Side-chain swaps in a nanobody against Daphnia apolipoprotein D

Target, apolipoprotein D from Daphnia: MRQQYRGTSAFSCFVCLLILCVTKQSVKTQVAFDAVCPDVNVVQNFDAQKYSGVWFEIESYPGMIDEFDICVSLNYTMQTDGNLQVSSSWFNTSSKVHESIQGSVRLINPSLGAKLLVTFPTSPVSQSMSTDGNFWLLETDYVNYSIVFLCLPVGSNISFQYLSYLSRERFPFAAGLNFIHQRMESLGLDRTFLKPNDQINCPFN

Starting nanobody, numbered sequentially along the chain: QLQLVESGGGLVQAGGSMRLSCAASRNIFVVVVGWHRQAPGKQRELVAKIQLDDTDYADSVKGRFTISRDNTKNTVYLQMNSLKVEDTAVYYCAATLFPFSRDYWGQGTQVTVSS

All structures and outcomes here are computed predictions, and none has been measured in the lab.

1. F98->Y and R102->H go into CDR3 of the starting nanobody, our initial reference. F98 rests against target N134 and L150, while R102 forms salt bridges with target D69 and E99 and lies against W90. When the pair is modeled, the complex is destabilized, and no reliable pose emerges. Histidine is shorter than arginine and mostly neutral, so lost salt bridges are a plausible cause, though the new hydroxyl at 98 could also contribute.

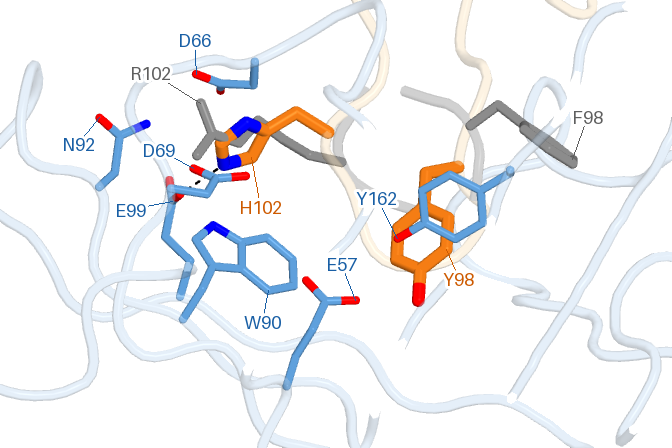
F98->Y and R102->H, with old side chains in gray, new ones in orange, and target residues including D69, W90, E99 and Y162 in blue. These views use one predicted model apiece and draw its polar contacts as dashes; the text follows the consensus of the predictions, so the two can differ.

2. Here S101->V is examined, at a CDR3 serine that only grazes target I101. Predicted binding is diminished. The variant cannot be placed with confidence, so any explanation is tentative, but a side chain that branches right next to the backbone may not suit the shape of this loop.

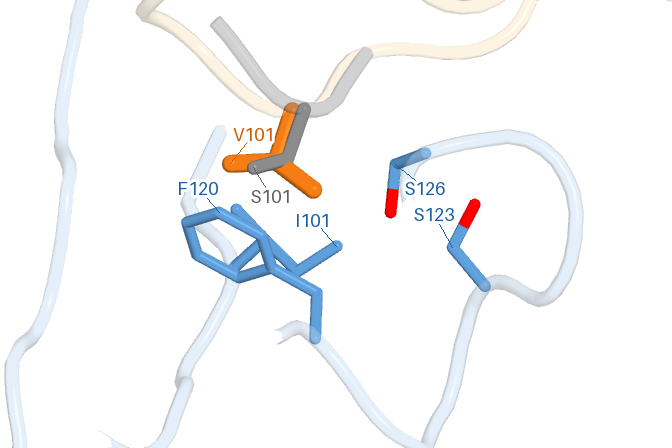
S101->V overlaid on the earlier pose, beside target I101, F120, S123 and S126.

3. D54->T replaces a CDR2 aspartate that leans on target M129. In the model, the swap leaves the nanobody about as sticky toward the target as before, and it is not kept. T54 has no consistent partner, which suggests that neither the charge nor that touch on M129 is worth much in this pose.

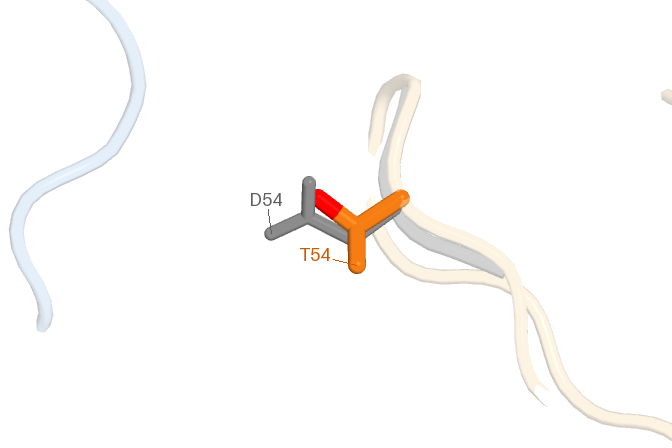
D54->T with the old binder overlaid on the new pose and no target residue near enough to draw.

4. K49->Y changes another CDR2 residue lying against target M129. The variant is predicted to perform worse than the reference, and its position on the target is uncertain. Lysine can bend its hydrocarbon stem around a methionine, and a rigid, broad ring may fit that space less easily.

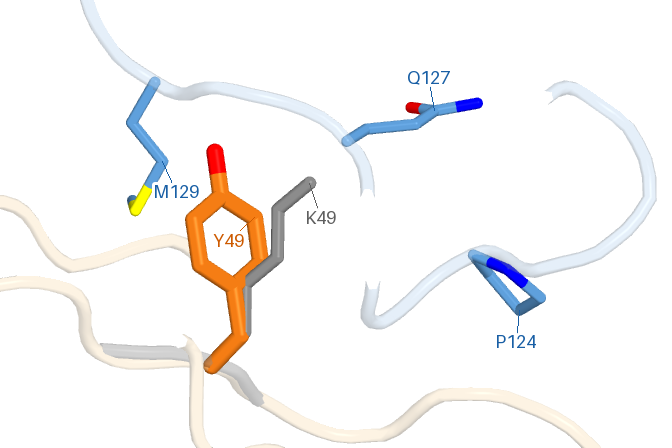
K49->Y overlaid on the earlier pose, with target P124, Q127 and M129.

5. V30->G in CDR1 comes with S101->P in CDR3. V30 sits against target F160, and S101 brushes target I101. When both are modeled, the complex is stabilized, and this becomes the reference. P101 nestles against target F120 and S126, while G30 only skims M64 and F160. The pose also moves: binder Q51 reaches target V154 and F160, and binder L52 reaches I158, while binder Q1 and V32 let go of target F68 and V125, respectively. Proline may hold CDR3 in a useful shape, but this trial cannot divide the credit between the swaps.

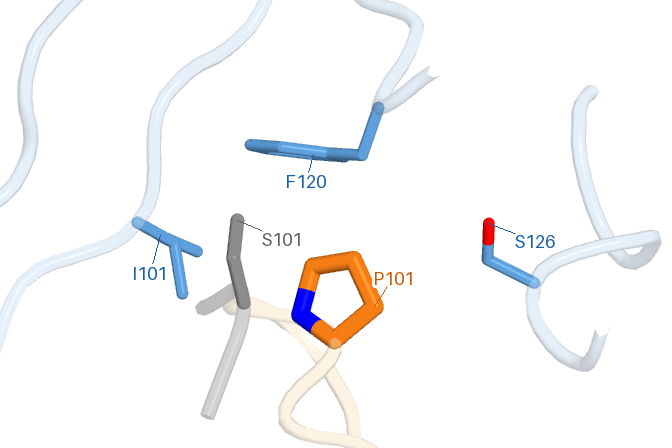
S101->P with target I101, F120 and S126.

6. Here Q51->L and D54->L are examined together in CDR2. Q51 lies against target V154 and F160, and D54 is just within reach of V154. Predicted binding is greatly diminished, with no dependable pose. Leucine looks like a natural match for such greasy neighbors, but the loop may need some polarity to keep its shape or face the solvent. Either swap could be responsible.

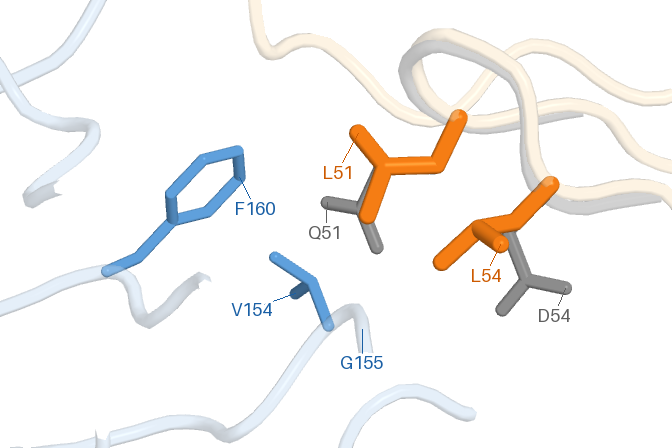
Q51->L and D54->L overlaid on the earlier pose, near target V154, G155 and F160.

7. P99->I replaces the CDR3 proline that sits against target Y162. The swap renders the modeled nanobody far less sticky, and no clear binding arrangement remains. Proline rings pack well on aromatic side chains and also restrict the backbone, so isoleucine probably gives up both a snug fit and some loop stiffness.

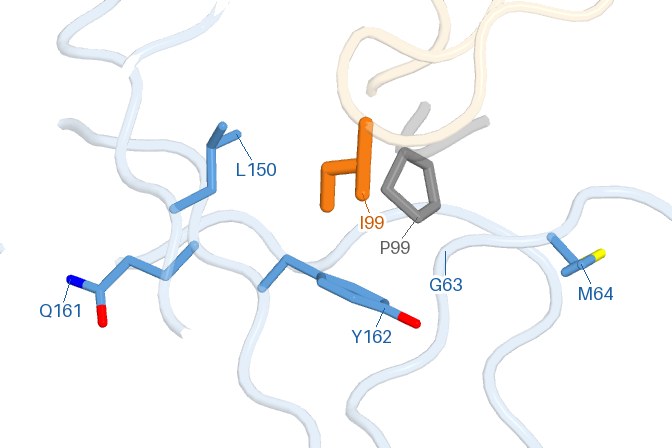
P99->I with target M64, L150, Q161 and Y162.

8. Q51->Y alone alters the glutamine resting on target V154 and F160. Against the target, this variant is expected to perform far worse than the reference. There is no trustworthy pose from which to read new contacts. The ring may simply be too bulky here, even with a phenylalanine nearby to stack against.

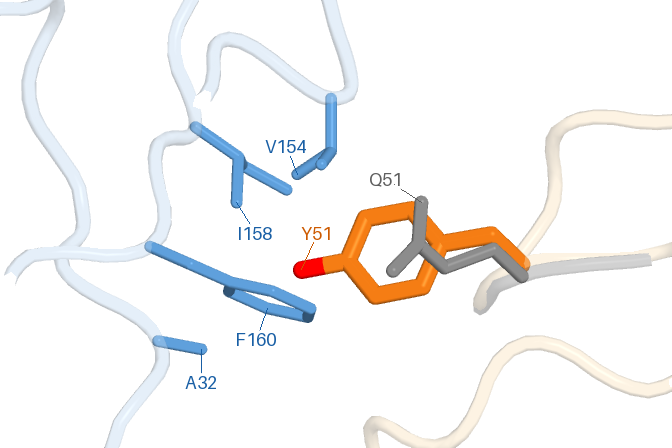
Q51->Y overlaid on the earlier pose, among target A32, V154, I158 and F160.

9. F98->E changes a CDR3 residue surrounded by target M64, L150, L152, F160, Q161 and Y162, with its backbone hydrogen-bonded to that of M64. When the swap is modeled, the complex is strongly destabilized and has no well-defined pose. The likely reason is that glutamate loses the ring's broad packing and brings a charge into a mostly hydrophobic pocket, where shedding water is costly.

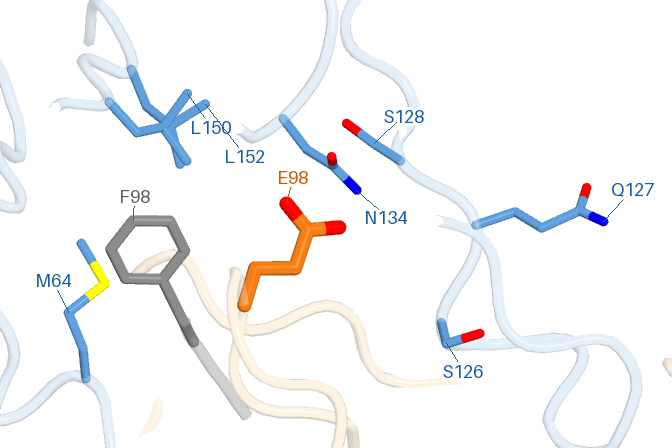
F98->E with target residues including M64, N134, L150 and L152.

10. Here Q51->E is examined, again at the contact with target V154 and F160. Computed binding falls sharply, and the nanobody cannot be placed reliably. Glutamate is nearly the same size as glutamine, so bulk is an unlikely cause. A charge beside nonpolar residues, or the loss of the amide's hydrogen-bond donor, is more plausible. Together with the tyrosine result, this suggests that both size and chemistry matter at 51.

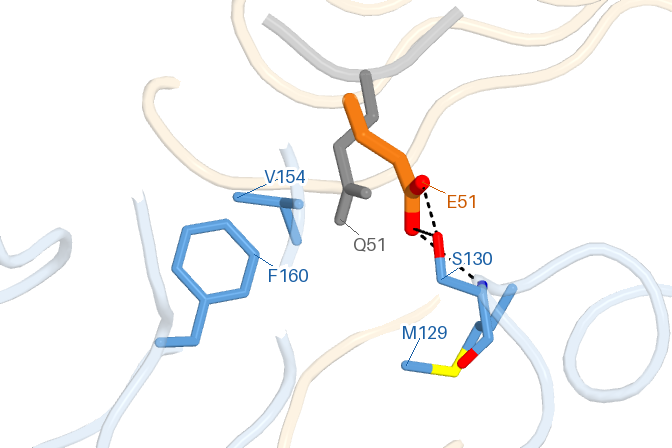
Q51->E with target M129, S130, V154 and F160.

11. D53->T changes a CDR2 aspartate that has no lasting contact with the target. The swap makes the nanobody stickier in the prediction and joins the reference. T53 has no regular partner either, although its neighbor D54 now rests on target G155. The contacts do little to explain the gain, which may come indirectly from removing a charge or adjusting the loop.

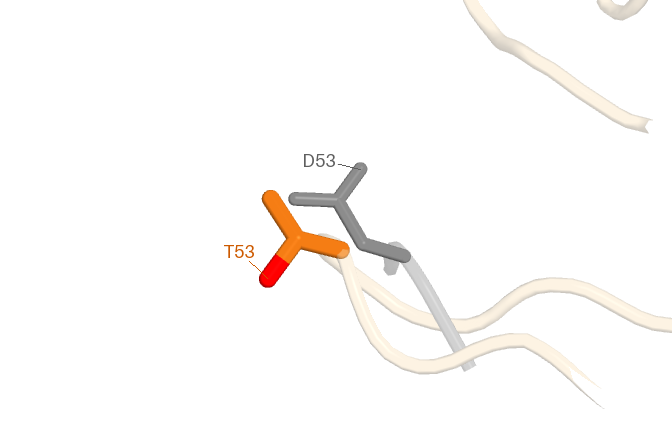
D53->T, with no target residue close enough to show.

12. P101->S puts the original serine back in place of the proline that contacts target F120 and S126. This variant is predicted to perform far worse than the reference, with no convincing pose. Because only one residue changes, the trial shows that the proline matters in its own right in this background, probably through its packing and its constrained backbone. Neither serine nor valine offers that ring.

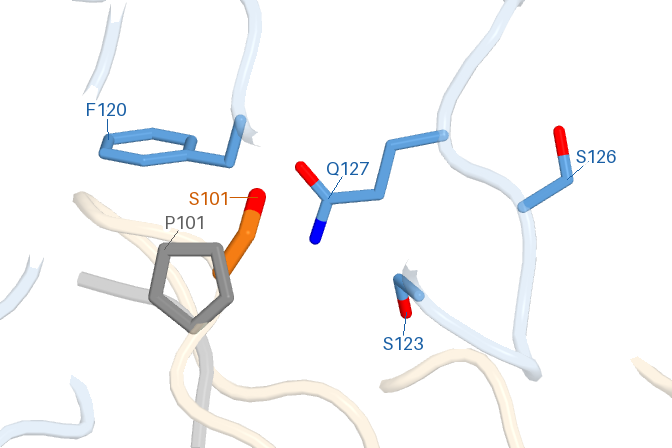
P101->S with target F120, S123, S126 and Q127.

13. Q51->L is paired with L97->F in CDR3. Q51 touches target V154 and F160, and L97 touches target M64 and I65. When the two are modeled, the complex is greatly destabilized. Both new residues keep those partners, L51 adds target L152, and binder P101 adds target I101. However, binder F98 loses its packing against target M64, C151 and Q161. One or both swaps may unseat that ring, a loss that extra contacts elsewhere apparently cannot repay.

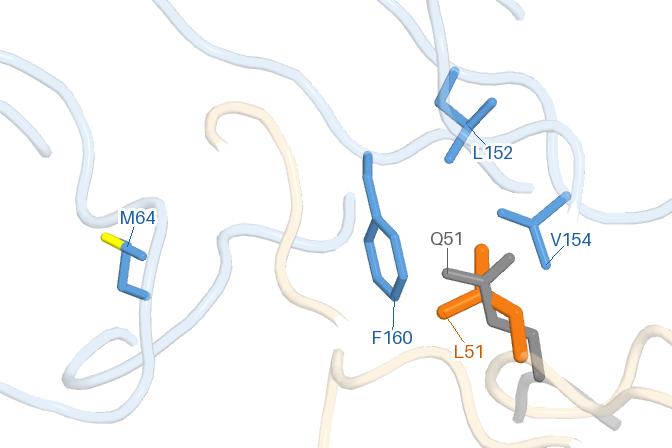
Q51->L with target M64, L152, V154 and F160.

14. Here G30->N is examined, at a CDR1 glycine that lightly brushes target Q30, M64 and F160. Predicted binding is enhanced, and the variant becomes the reference. N30 hydrogen-bonds to the backbone of target T29, and binder V31 gains contact with target I65, though binder Q51 parts from target F160. The gain plausibly comes from a small polar side chain reaching a backbone group that glycine leaves unused.

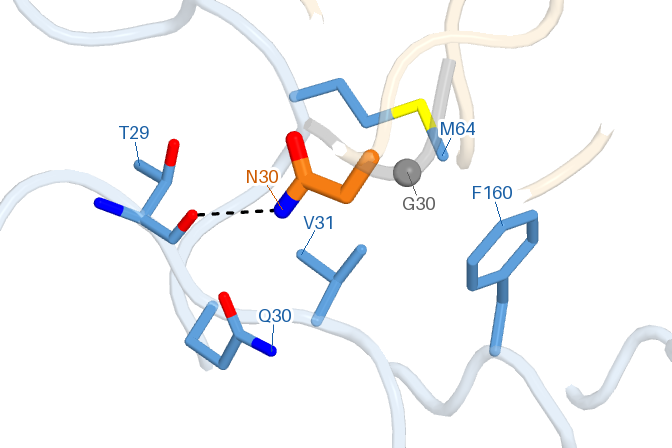
G30->N with target T29, Q30, V31, M64 and F160.

15. R26->N in CDR1 comes with T96->L in CDR3. R26 lies along target I65 and forms a salt bridge with E67, while T96 fits against target V125, S126 and T131. Together they render the modeled nanobody much less sticky. N26 loses the salt bridge and hardly reaches I65, and L96 trades T131 for target M129. Binder N30 gains target F160, but binder V32 and D54 lose target T131 and G155, respectively. The missing charge pair, the larger residue at 96, or both may be to blame.

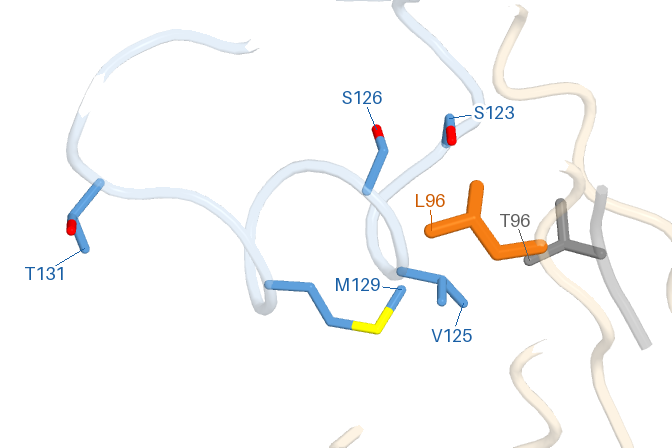
T96->L with target S123, V125, S126, M129 and T131.

16. T96->K and R102->N both alter CDR3. T96 contacts target V125, S126 and T131, and R102 pairs with target D69 and E99 while resting on W90. The variant is computed to perform far worse than the reference, and its pose is unresolved. Asparagine cannot form salt bridges, and lysine puts a long, charged chain where a compact one sat. Both are reasonable suspects, and the trial does not separate them.

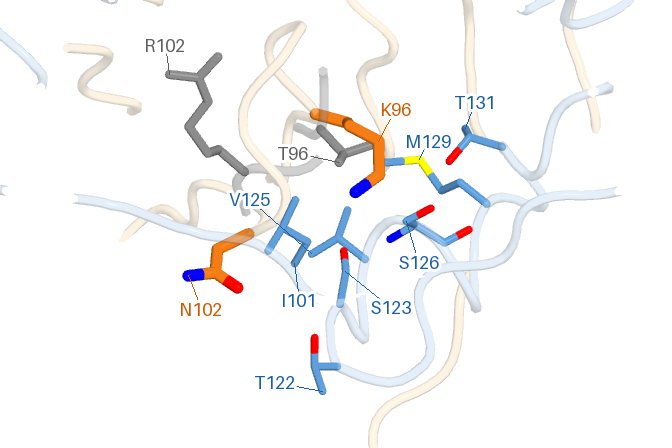
T96->K and R102->N overlaid on the earlier pose, with target residues including I101, V125, S126 and T131.

17. N30->D is combined with F98->E. N30 hydrogen-bonds to the backbone of target T29, and F98 fills the pocket around target M64, L150, L152, F160 and Y162. When these swaps are modeled, the complex is severely destabilized, leaving no credible pose. F98->E was very damaging alone in trial 9 and could account for this result, so little can be concluded about aspartate at 30.

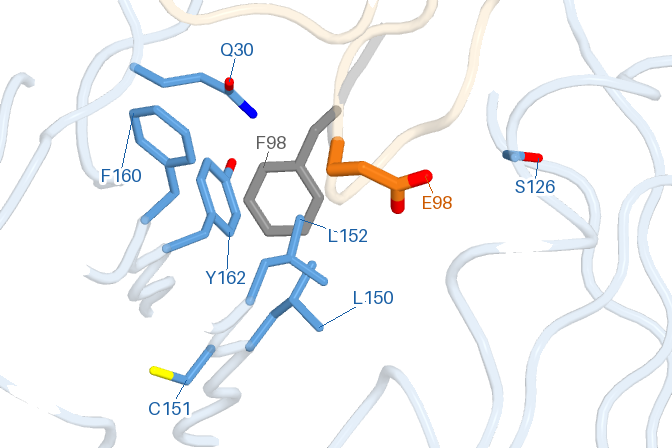
F98->E with target residues including L150, L152, F160 and Y162.

The best design overall is the reference from trial 14, which carries V30->N (by way of glycine), D53->T and S101->P. It is predicted to bind far better than the starting nanobody, although confidence in its modeled interface is only moderate.

Final sequence: QLQLVESGGGLVQAGGSMRLSCAASRNIFNVVVGWHRQAPGKQRELVAKIQLTDTDYADSVKGRFTISRDNTKNTVYLQMNSLKVEDTAVYYCAATLFPFPRDYWGQGTQVTVSS

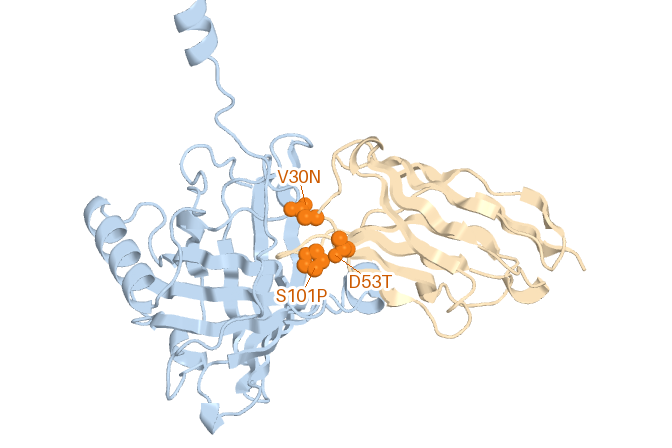
The whole final complex, with the target in pale blue, the binder in pale orange and the side chains that differ from the start as orange spheres.

For this target, the predictions favor an interface carried by CDR3. They call for phenylalanine at binder position 98, in the hydrophobic pocket around target M64, L150, L152 and F160, and for prolines at 99 and 101, against target Y162 and F120. Binder F100 also sits among target L74, W90 and Y162, though it was never varied. Arginines at 102 and 26, facing the target's acidic D69, E99 and E67, look worth keeping, as does a compact threonine at 96, but each of those three was changed only alongside another swap.

Around that core, the models favor asparagine at binder position 30 to reach the target backbone, lysine at 49 beside target M129, glutamine at 51 beside target V154, and threonine over aspartate at 53. They disfavor a negative charge at 98 or 51, tyrosine at 49 or 51, and the loss of either CDR3 proline. They also argue against adding hydrophobic bulk just because the nearby target surface is greasy, especially where it could disturb the seating of binder F98.